Substitutions in a nanobody against the helix and C-terminal tail of glutaredoxin 1

The target is glutaredoxin 1, a small enzyme that uses glutathione to reduce disulfide bonds, and the chain modelled here is MDATIYTKENCVFCTRAKAVLEPYNPKILKLDEDFNREQFFEVFPTAKTFPQIIINGEKIGGFTELEQWMAFNKPDDSF
The binder is a nanobody, numbered sequentially along its chain, and its starting sequence is EVQLVESGGGVVQPGGSLRLSCVASRITVSNHYMAWYRQTPGNQRDWLATIFTSGRINYADSVKGRFTVSRDNAKNTVYLQMNSLRPEDTALYYCRDLDNDYWGQGTLVTVSS

The predicted pose of the binder on its target:
């Protein structure tokens, strides 16, 4: 599974997303280190929150959507 | 502020067992993602396990089948049961509150004959 997490500083749900995906060695991108806000909104034009998650090239949304995606696609690994 | 106090470390022979405790204050452990890490000299801290609010647990491959995490909500405590210990398990063991990014001081485990 290819997973990328767009994160920022001081973000509880970013930390939670990283913990959920830790077994899959996700790519972690950090605001103001790996991308800026202009670049973020180019990728996620309607997003209002962090994190934003891409799995296997598909934008799945934020942390709530990650929970749903894991429950459906990885029921043995669901949290 | 959050306080995490690890205990239960010590010296044990290979093949032995230890149970580590992480007692928390100013948080409820069942409402936070809690994790165990360890650190050997000269190395970064290694992730071992995360217990989620649901009670589900992810383990690193290196400890699956030997280590078990549990939680006692009445005592506000997270445990790490370590079985079949090996010399390479010798490390400083840390409890972490992932939601607050807070680390305990650690408890030392030494596995030697």
């Amino acid at each position: 599974m290819d997973a990328t997490i767009y994160t920022k500083e001081n973000c509880v749900f970013c930390t939670r997303a990283k913990a959920v995906l830790e077994p899959y060695n996700p790519k972690i991108l950090k605001l103001d280190e790996d991308f800026n806000r202009e670049q973020f909104f180019e990728v996620f034009p309607t997003a209002k929150t962090f994190p934003q998650i891409i799995i296997n090239g598909e934008k799945i949304g934020g942390f709530t959507e990650l929970e749903q995606w894991m429950a459906f696609n990885k029921p043995d690994d669901s949290f | 502020e959050v306080q995490l106090v690890e205990s239960g470390g010590g010296v044990v022979q290979p093949g032995g067992s230890l149970r580590l405790s992480c007692v928390a204050s100013r948080i409820t452990v069942s409402n936070h993602y809690m994790a165990w890490y360890r650190q050997t000299p000269g190395n970064q801290r290694d992730w071992l396990a995360t217990i989620f609010t649901s009670g589900r647990i992810n383990y690193a491959d290196s400890v699956k089948g030997r280590f078990t995490v549990s939680r006692d909500n009445a005592k506000n405590t997270v445990y790490l049961q370590m079985n079949s210990l090996r010399p390479e398990d010798t490390a400083l063991y840390y409890c972490r509150d992932l939601d607050n990014d807070y680390w305990g001081q650690g408890t030392l485990v030494t596995v030697s004959s």

The site has two parts. One is a helical face running from T15 to P23 of the target, with basic R16 and K18, small A19, greasy V20 and acidic E22, and with F63 nearby. The other is the C-terminal tail, P75 to F79, which carries the acidic pair D76 and D77. In the starting pose, binder Y33 lies against R16 and A19, and F52 sits among A19, V20 and F79. R56 reaches the tail, where it forms a salt bridge with D77, and D99 forms one with R16. Structures and binding effects alike are computed; no laboratory measurement stands behind them.

The first design carries L98Y, in CDR3. The leucine makes only marginal contact with T15 and A19 of the target. The model says that L98Y greatly strengthens the interface, and the substitution is carried forward in the new incumbent. Y98 now lies against K18 and A19 and hydrogen-bonds to E22, while its backbone bonds to T15. The likely reason is that tyrosine offers both a broad ring and a polar hydroxyl, where leucine has only a small greasy side chain.

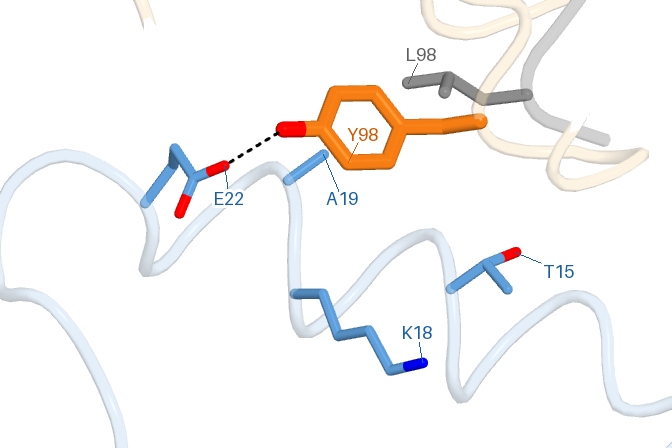
Close-up of L98Y, with the old side chain in gray, the new one in orange and target residues T15, K18, A19 and E22 in blue. Throughout, dashed lines are the polar contacts of just the one model drawn; the text counts only contacts that most of the models share.

The next design turns to CDR1 with Y33E. In the incumbent, Y33 covers R16 and A19 of the target. The Y33E change is predicted to hurt binding severely, so the incumbent stays. The model cannot place the glutamate with confidence, and no new contacts can be read. An acid might have been expected to suit R16, but its charge probably does not make up for the lost aromatic surface.

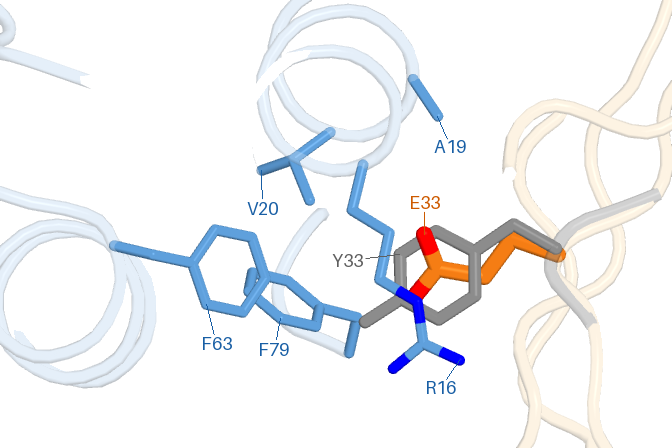
Close-up of Y33E laid onto the earlier design's pose, with target residues R16, A19, V20, F63 and F79.

Y33H tests the same position with a smaller, more polar ring in place of the tyrosine that rests on R16 and A19. For Y33H, predicted binding deteriorates sharply versus the incumbent, which is kept. Again the pose is too uncertain to interpret. Histidine is aromatic, so the size and character of the ring seem to matter, and not aromaticity alone.

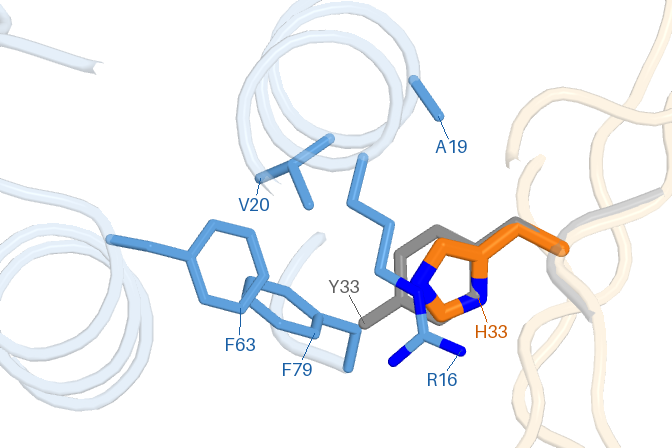
Close-up of Y33H laid onto the earlier design's pose, with target residues R16, A19, V20, F63 and F79.

In CDR2, F52W enlarges the ring that the incumbent places against V20 and F79 of the target. The model says that F52W weakens the interface by a large margin, and the substitution is dropped. W52 keeps V20 but loses F79, the pose shifts, and R56 gives up its contacts with S78. Tryptophan is probably too bulky for the space that phenylalanine fills.

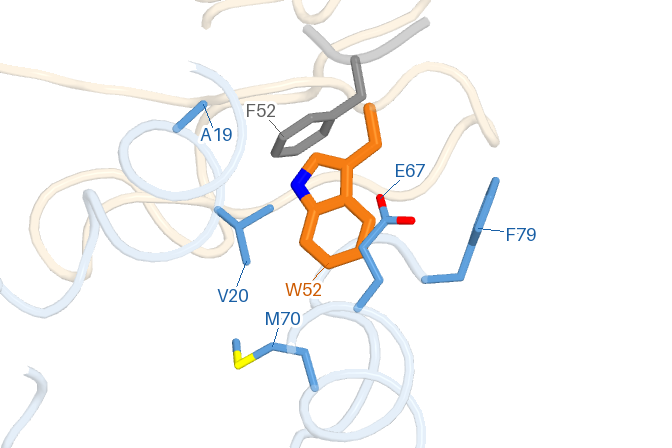
Close-up of F52W, with target residues A19, V20, E67, M70 and F79.

Y33I replaces the tyrosine over R16 and A19 with a branched, purely greasy side chain. The Y33I change is predicted to hurt binding badly, and the incumbent is unchanged. No trustworthy placement emerges for I33. Hydrophobic character without a ring appears insufficient here, which agrees with the results for glutamate and histidine.

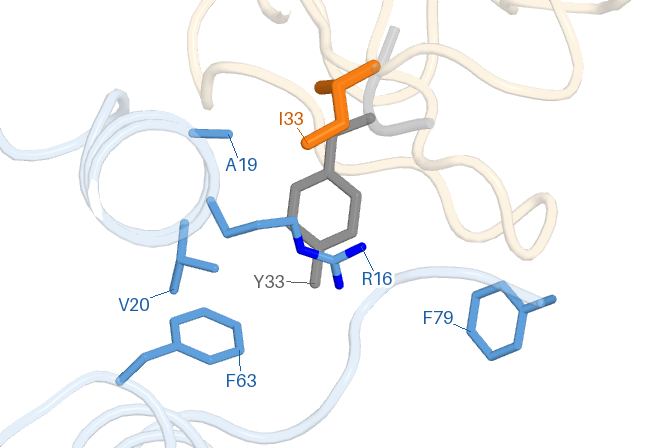
Close-up of Y33I, with target residues R16, A19, V20, F63 and F79.

The next design joins two substitutions, F52L+Y98V. F52 touches V20 and F79 of the target; Y98 covers K18 and A19, hydrogen-bonds to E22 and holds T15 through its backbone. For F52L+Y98V, predicted binding falls far below that of the incumbent, and neither substitution is kept. L52 has no stable contact. V98 keeps the backbone bond to T15 but loses E22, as expected of a side chain with no polar group. The pose also shifts, and this design alone cannot divide the loss between the two positions.

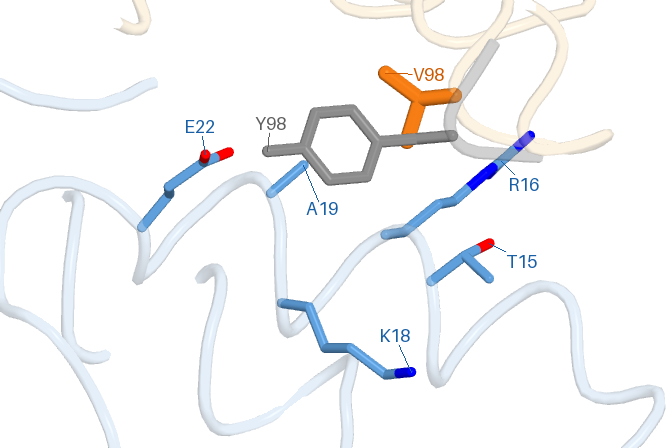
Close-up of Y98V, with target residues T15, R16, K18, A19 and E22.

F52L on its own then replaces the phenylalanine against V20 and F79 while leaving Y98 in place. The model says that F52L by itself greatly weakens the interface, and F52 is retained. The leucine cannot be placed with confidence. Position 52 is thus enough to cause a large predicted loss, probably because leucine lacks the flat aromatic surface, although Y98V may have added to the earlier one.

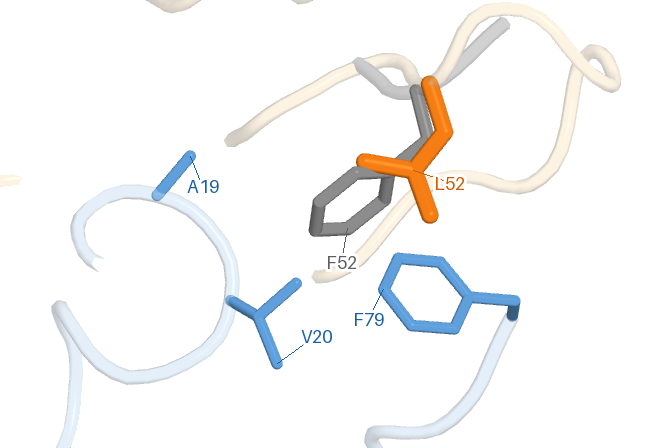
Close-up of F52L, with target residues A19, V20 and F79.

R56T shortens the CDR2 arginine, whose side chain hydrogen-bonds to the backbone of P75 and S78 and also lies against S78 in the target's tail. The R56T change is predicted to hurt binding, plainly but less drastically than the changes at 33 and 52, and R56 stays. T56 has no steady contact with the target, though neighbouring N58 now meets P23. Threonine is probably too short to reach the tail, and it has no positive charge to offer D76 and D77.

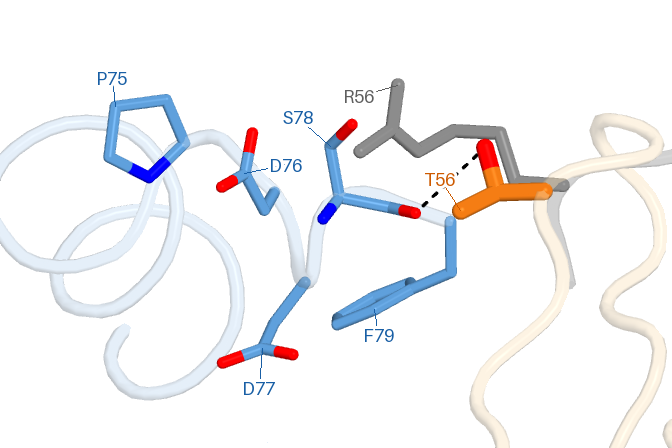
Close-up of R56T, with target residues P75, D76, D77, S78 and F79.

D99E lengthens an acidic CDR3 side chain by one carbon. D99 forms a salt bridge with R16 of the target and touches V12. For D99E, predicted binding deteriorates clearly versus the incumbent, and the aspartate is kept. E99 still pairs with R16, but the backbone bonds from N31 to R16 and from Y98 to T15 disappear. The extra length may disturb the surrounding loops even though the charge is preserved.

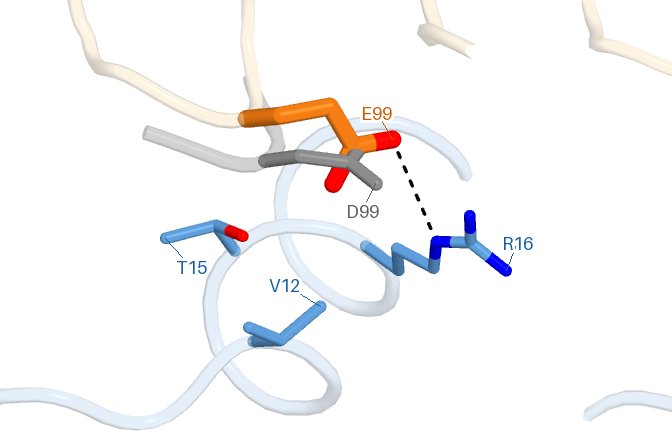
Close-up of D99E, with target residues V12, T15 and R16.

F52Y adds only a hydroxyl to the ring resting on V20 and F79. The model says that F52Y weakens the interface substantially, and the incumbent again stands. Y52 keeps F79 but no longer touches V20. A polar group is probably unwelcome in this greasy part of the site.

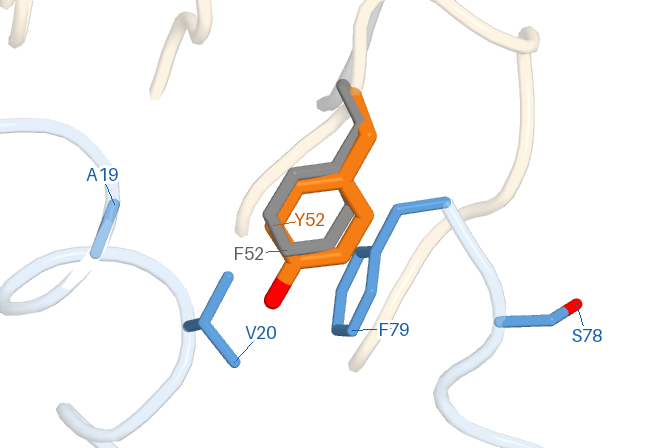
Close-up of F52Y, with target residues A19, V20, S78 and F79.

Y98H+D99I alters two adjacent CDR3 residues: Y98, which bridges T15, K18, A19 and E22 of the target, and D99, which pairs with R16. The Y98H+D99I change is predicted to hurt binding severely, and both original residues remain. Neither new side chain is confidently placed. Isoleucine cannot form a salt bridge with R16, but the design does not show how much of the loss belongs to either substitution.

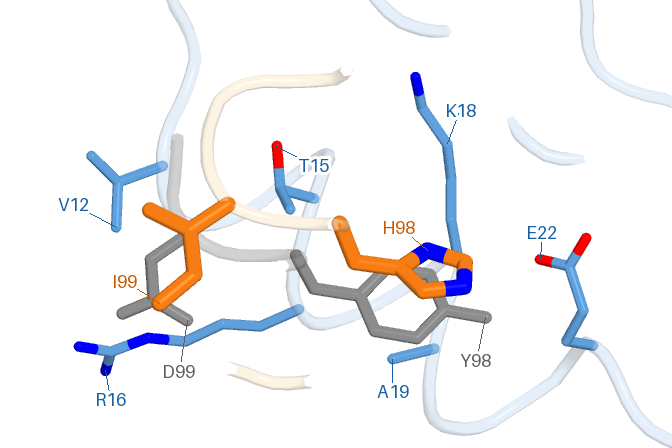
Close-up of Y98H and D99I, with target residues V12, T15, R16, K18, A19 and E22.

I57S exchanges a greasy CDR2 residue for a small polar one at a position with no steady contact with the target. For I57S, predicted binding improves clearly over the incumbent, and S57 is carried forward alongside Y98. The serine makes no steady contact either, so the contacts do not explain the gain.

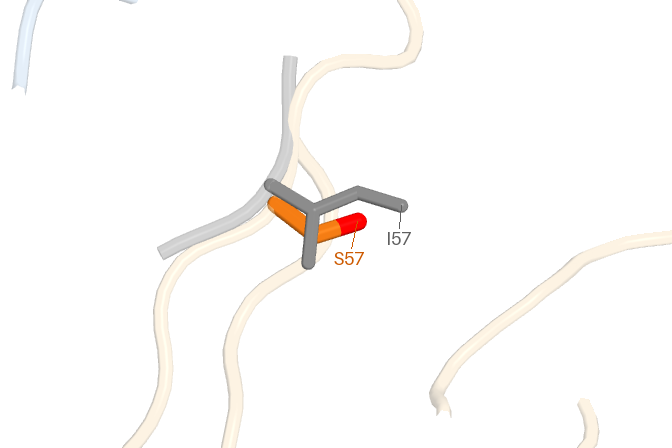
Close-up of I57S, where no target residue is close enough to be drawn.

R56N+D99G changes both charged contacts. R56 now hydrogen-bonds to S78 of the target, while D99 pairs with R16 and touches V12. The model says that R56N+D99G weakens the interface greatly, and neither substitution is adopted. N56 retains the bond to S78, whereas G99 has no steady contact. Glycine has no side chain with which to pair with R16, but the two effects remain unseparated.

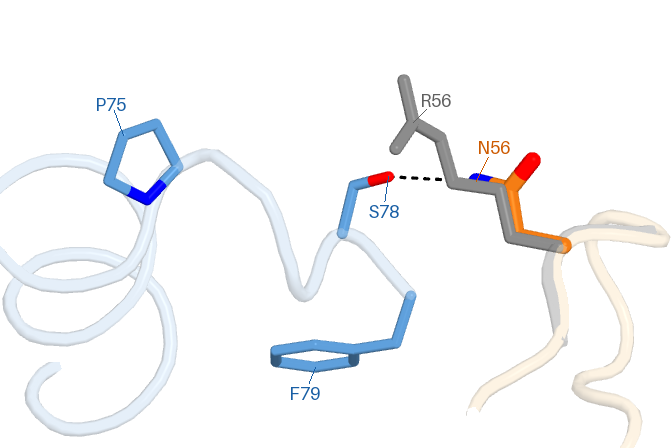
Close-up of R56N, with target residues P75, S78 and F79.

F52Y+Y98F moves a hydroxyl, in effect, from position 98 to position 52. F52 touches A19, V20 and F79 of the target, and Y98 hydrogen-bonds to E22. The F52Y+Y98F change is predicted to hurt binding by a large margin, and the incumbent holds. Y52 keeps only F79, and F98 keeps only A19, losing the bond to E22 as the missing hydroxyl would suggest. F52Y was already unfavorable alone, so the share due to Y98F is unknown.

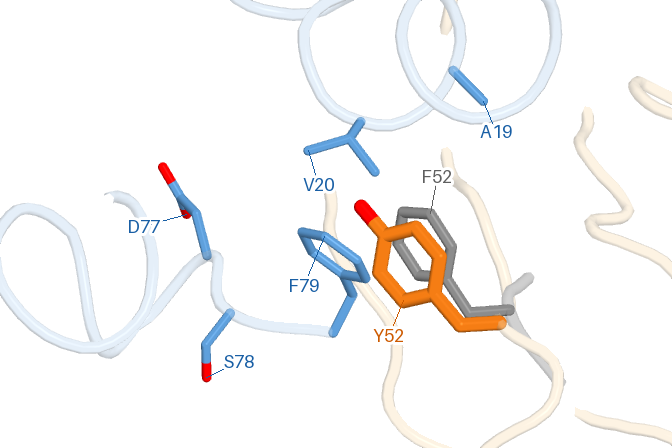
Close-up of F52Y, with target residues A19, V20, D77, S78 and F79.

R56Q keeps a fairly long polar side chain but removes the positive charge from the residue that bonds to S78 in the target's tail. For R56Q, predicted binding drops far below the incumbent, and R56 is retained. Q56 has no stable contact. The loss of charge beside an acidic tail is the likeliest reason.

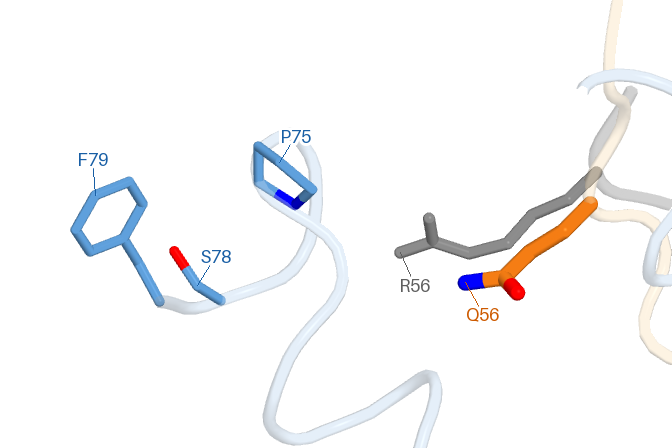
Close-up of R56Q, with target residues P75, S78 and F79.

H32N+N100L pairs a CDR1 substitution with one in CDR3. H32 only grazes R16 of the target, and N100 has no steady contact. The model says that H32N+N100L clearly strengthens the interface, and both substitutions enter the incumbent. N32 and L100 touch the target no more than their predecessors did. Elsewhere, R56 gains the backbone of P75 and the ring of F79, while Y98 loses its backbone bond to T15. The contacts offer no clear reason, and the credit cannot be divided.

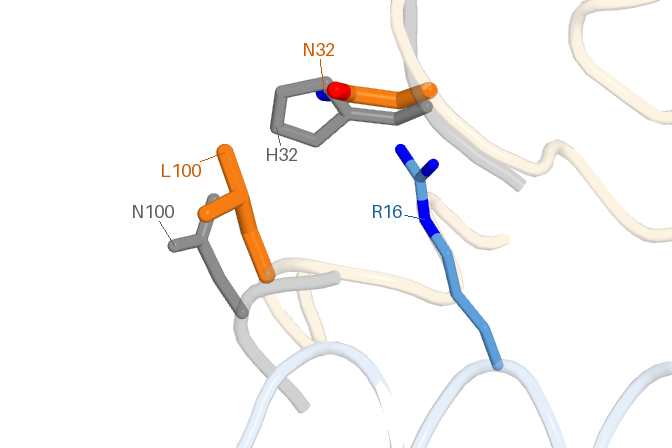
Close-up of H32N and N100L, with target residue R16.

This is the best design overall. It carries L98Y, I57S, H32N and N100L, is predicted to bind far better than the start, and has the sequence EVQLVESGGGVVQPGGSLRLSCVASRITVSNNYMAWYRQTPGNQRDWLATIFTSGRSNYADSVKGRFTVSRDNAKNTVYLQMNSLRPEDTALYYCRDYDLDYWGQGTLVTVSS

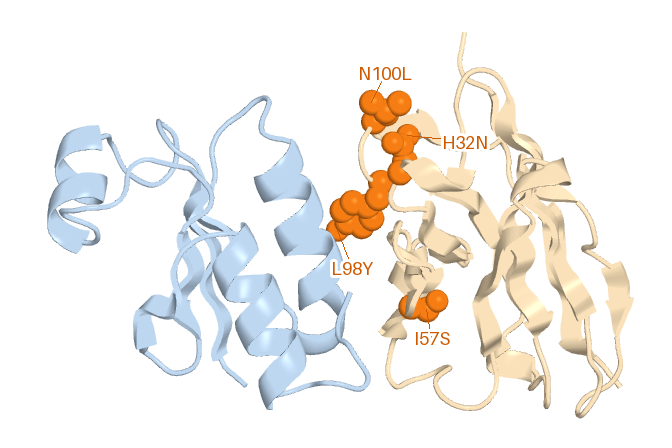
The whole final complex, with the target in pale blue, the binder in pale orange and the side chains that differ from the start as orange spheres.

Taken together, the predictions favor a binder that presents aromatic surface to the helix and a positive charge to the tail. Position 33 needs tyrosine over R16 and A19; an acid, a smaller ring and a branched aliphatic all fare far worse. Position 52 needs phenylalanine against V20 and F79, and is best protected from a larger ring, an added hydroxyl or a leucine. Position 56 favors arginine, whose length and charge suit the tail; threonine and glutamine both lose ground, and asparagine was tried only alongside D99G. At position 98, tyrosine is strongly favored over leucine, with its hydroxyl bonded to E22, but valine, histidine and phenylalanine were tested only in company, so their individual costs stay open. Position 99 favors aspartate opposite R16; even glutamate, which keeps the salt bridge, is predicted to be worse, while isoleucine and glycine were never tested alone. Finally, I57S and the pair H32N+N100L suggest that residues with little or no direct contact can still matter, for reasons the contacts do not reveal.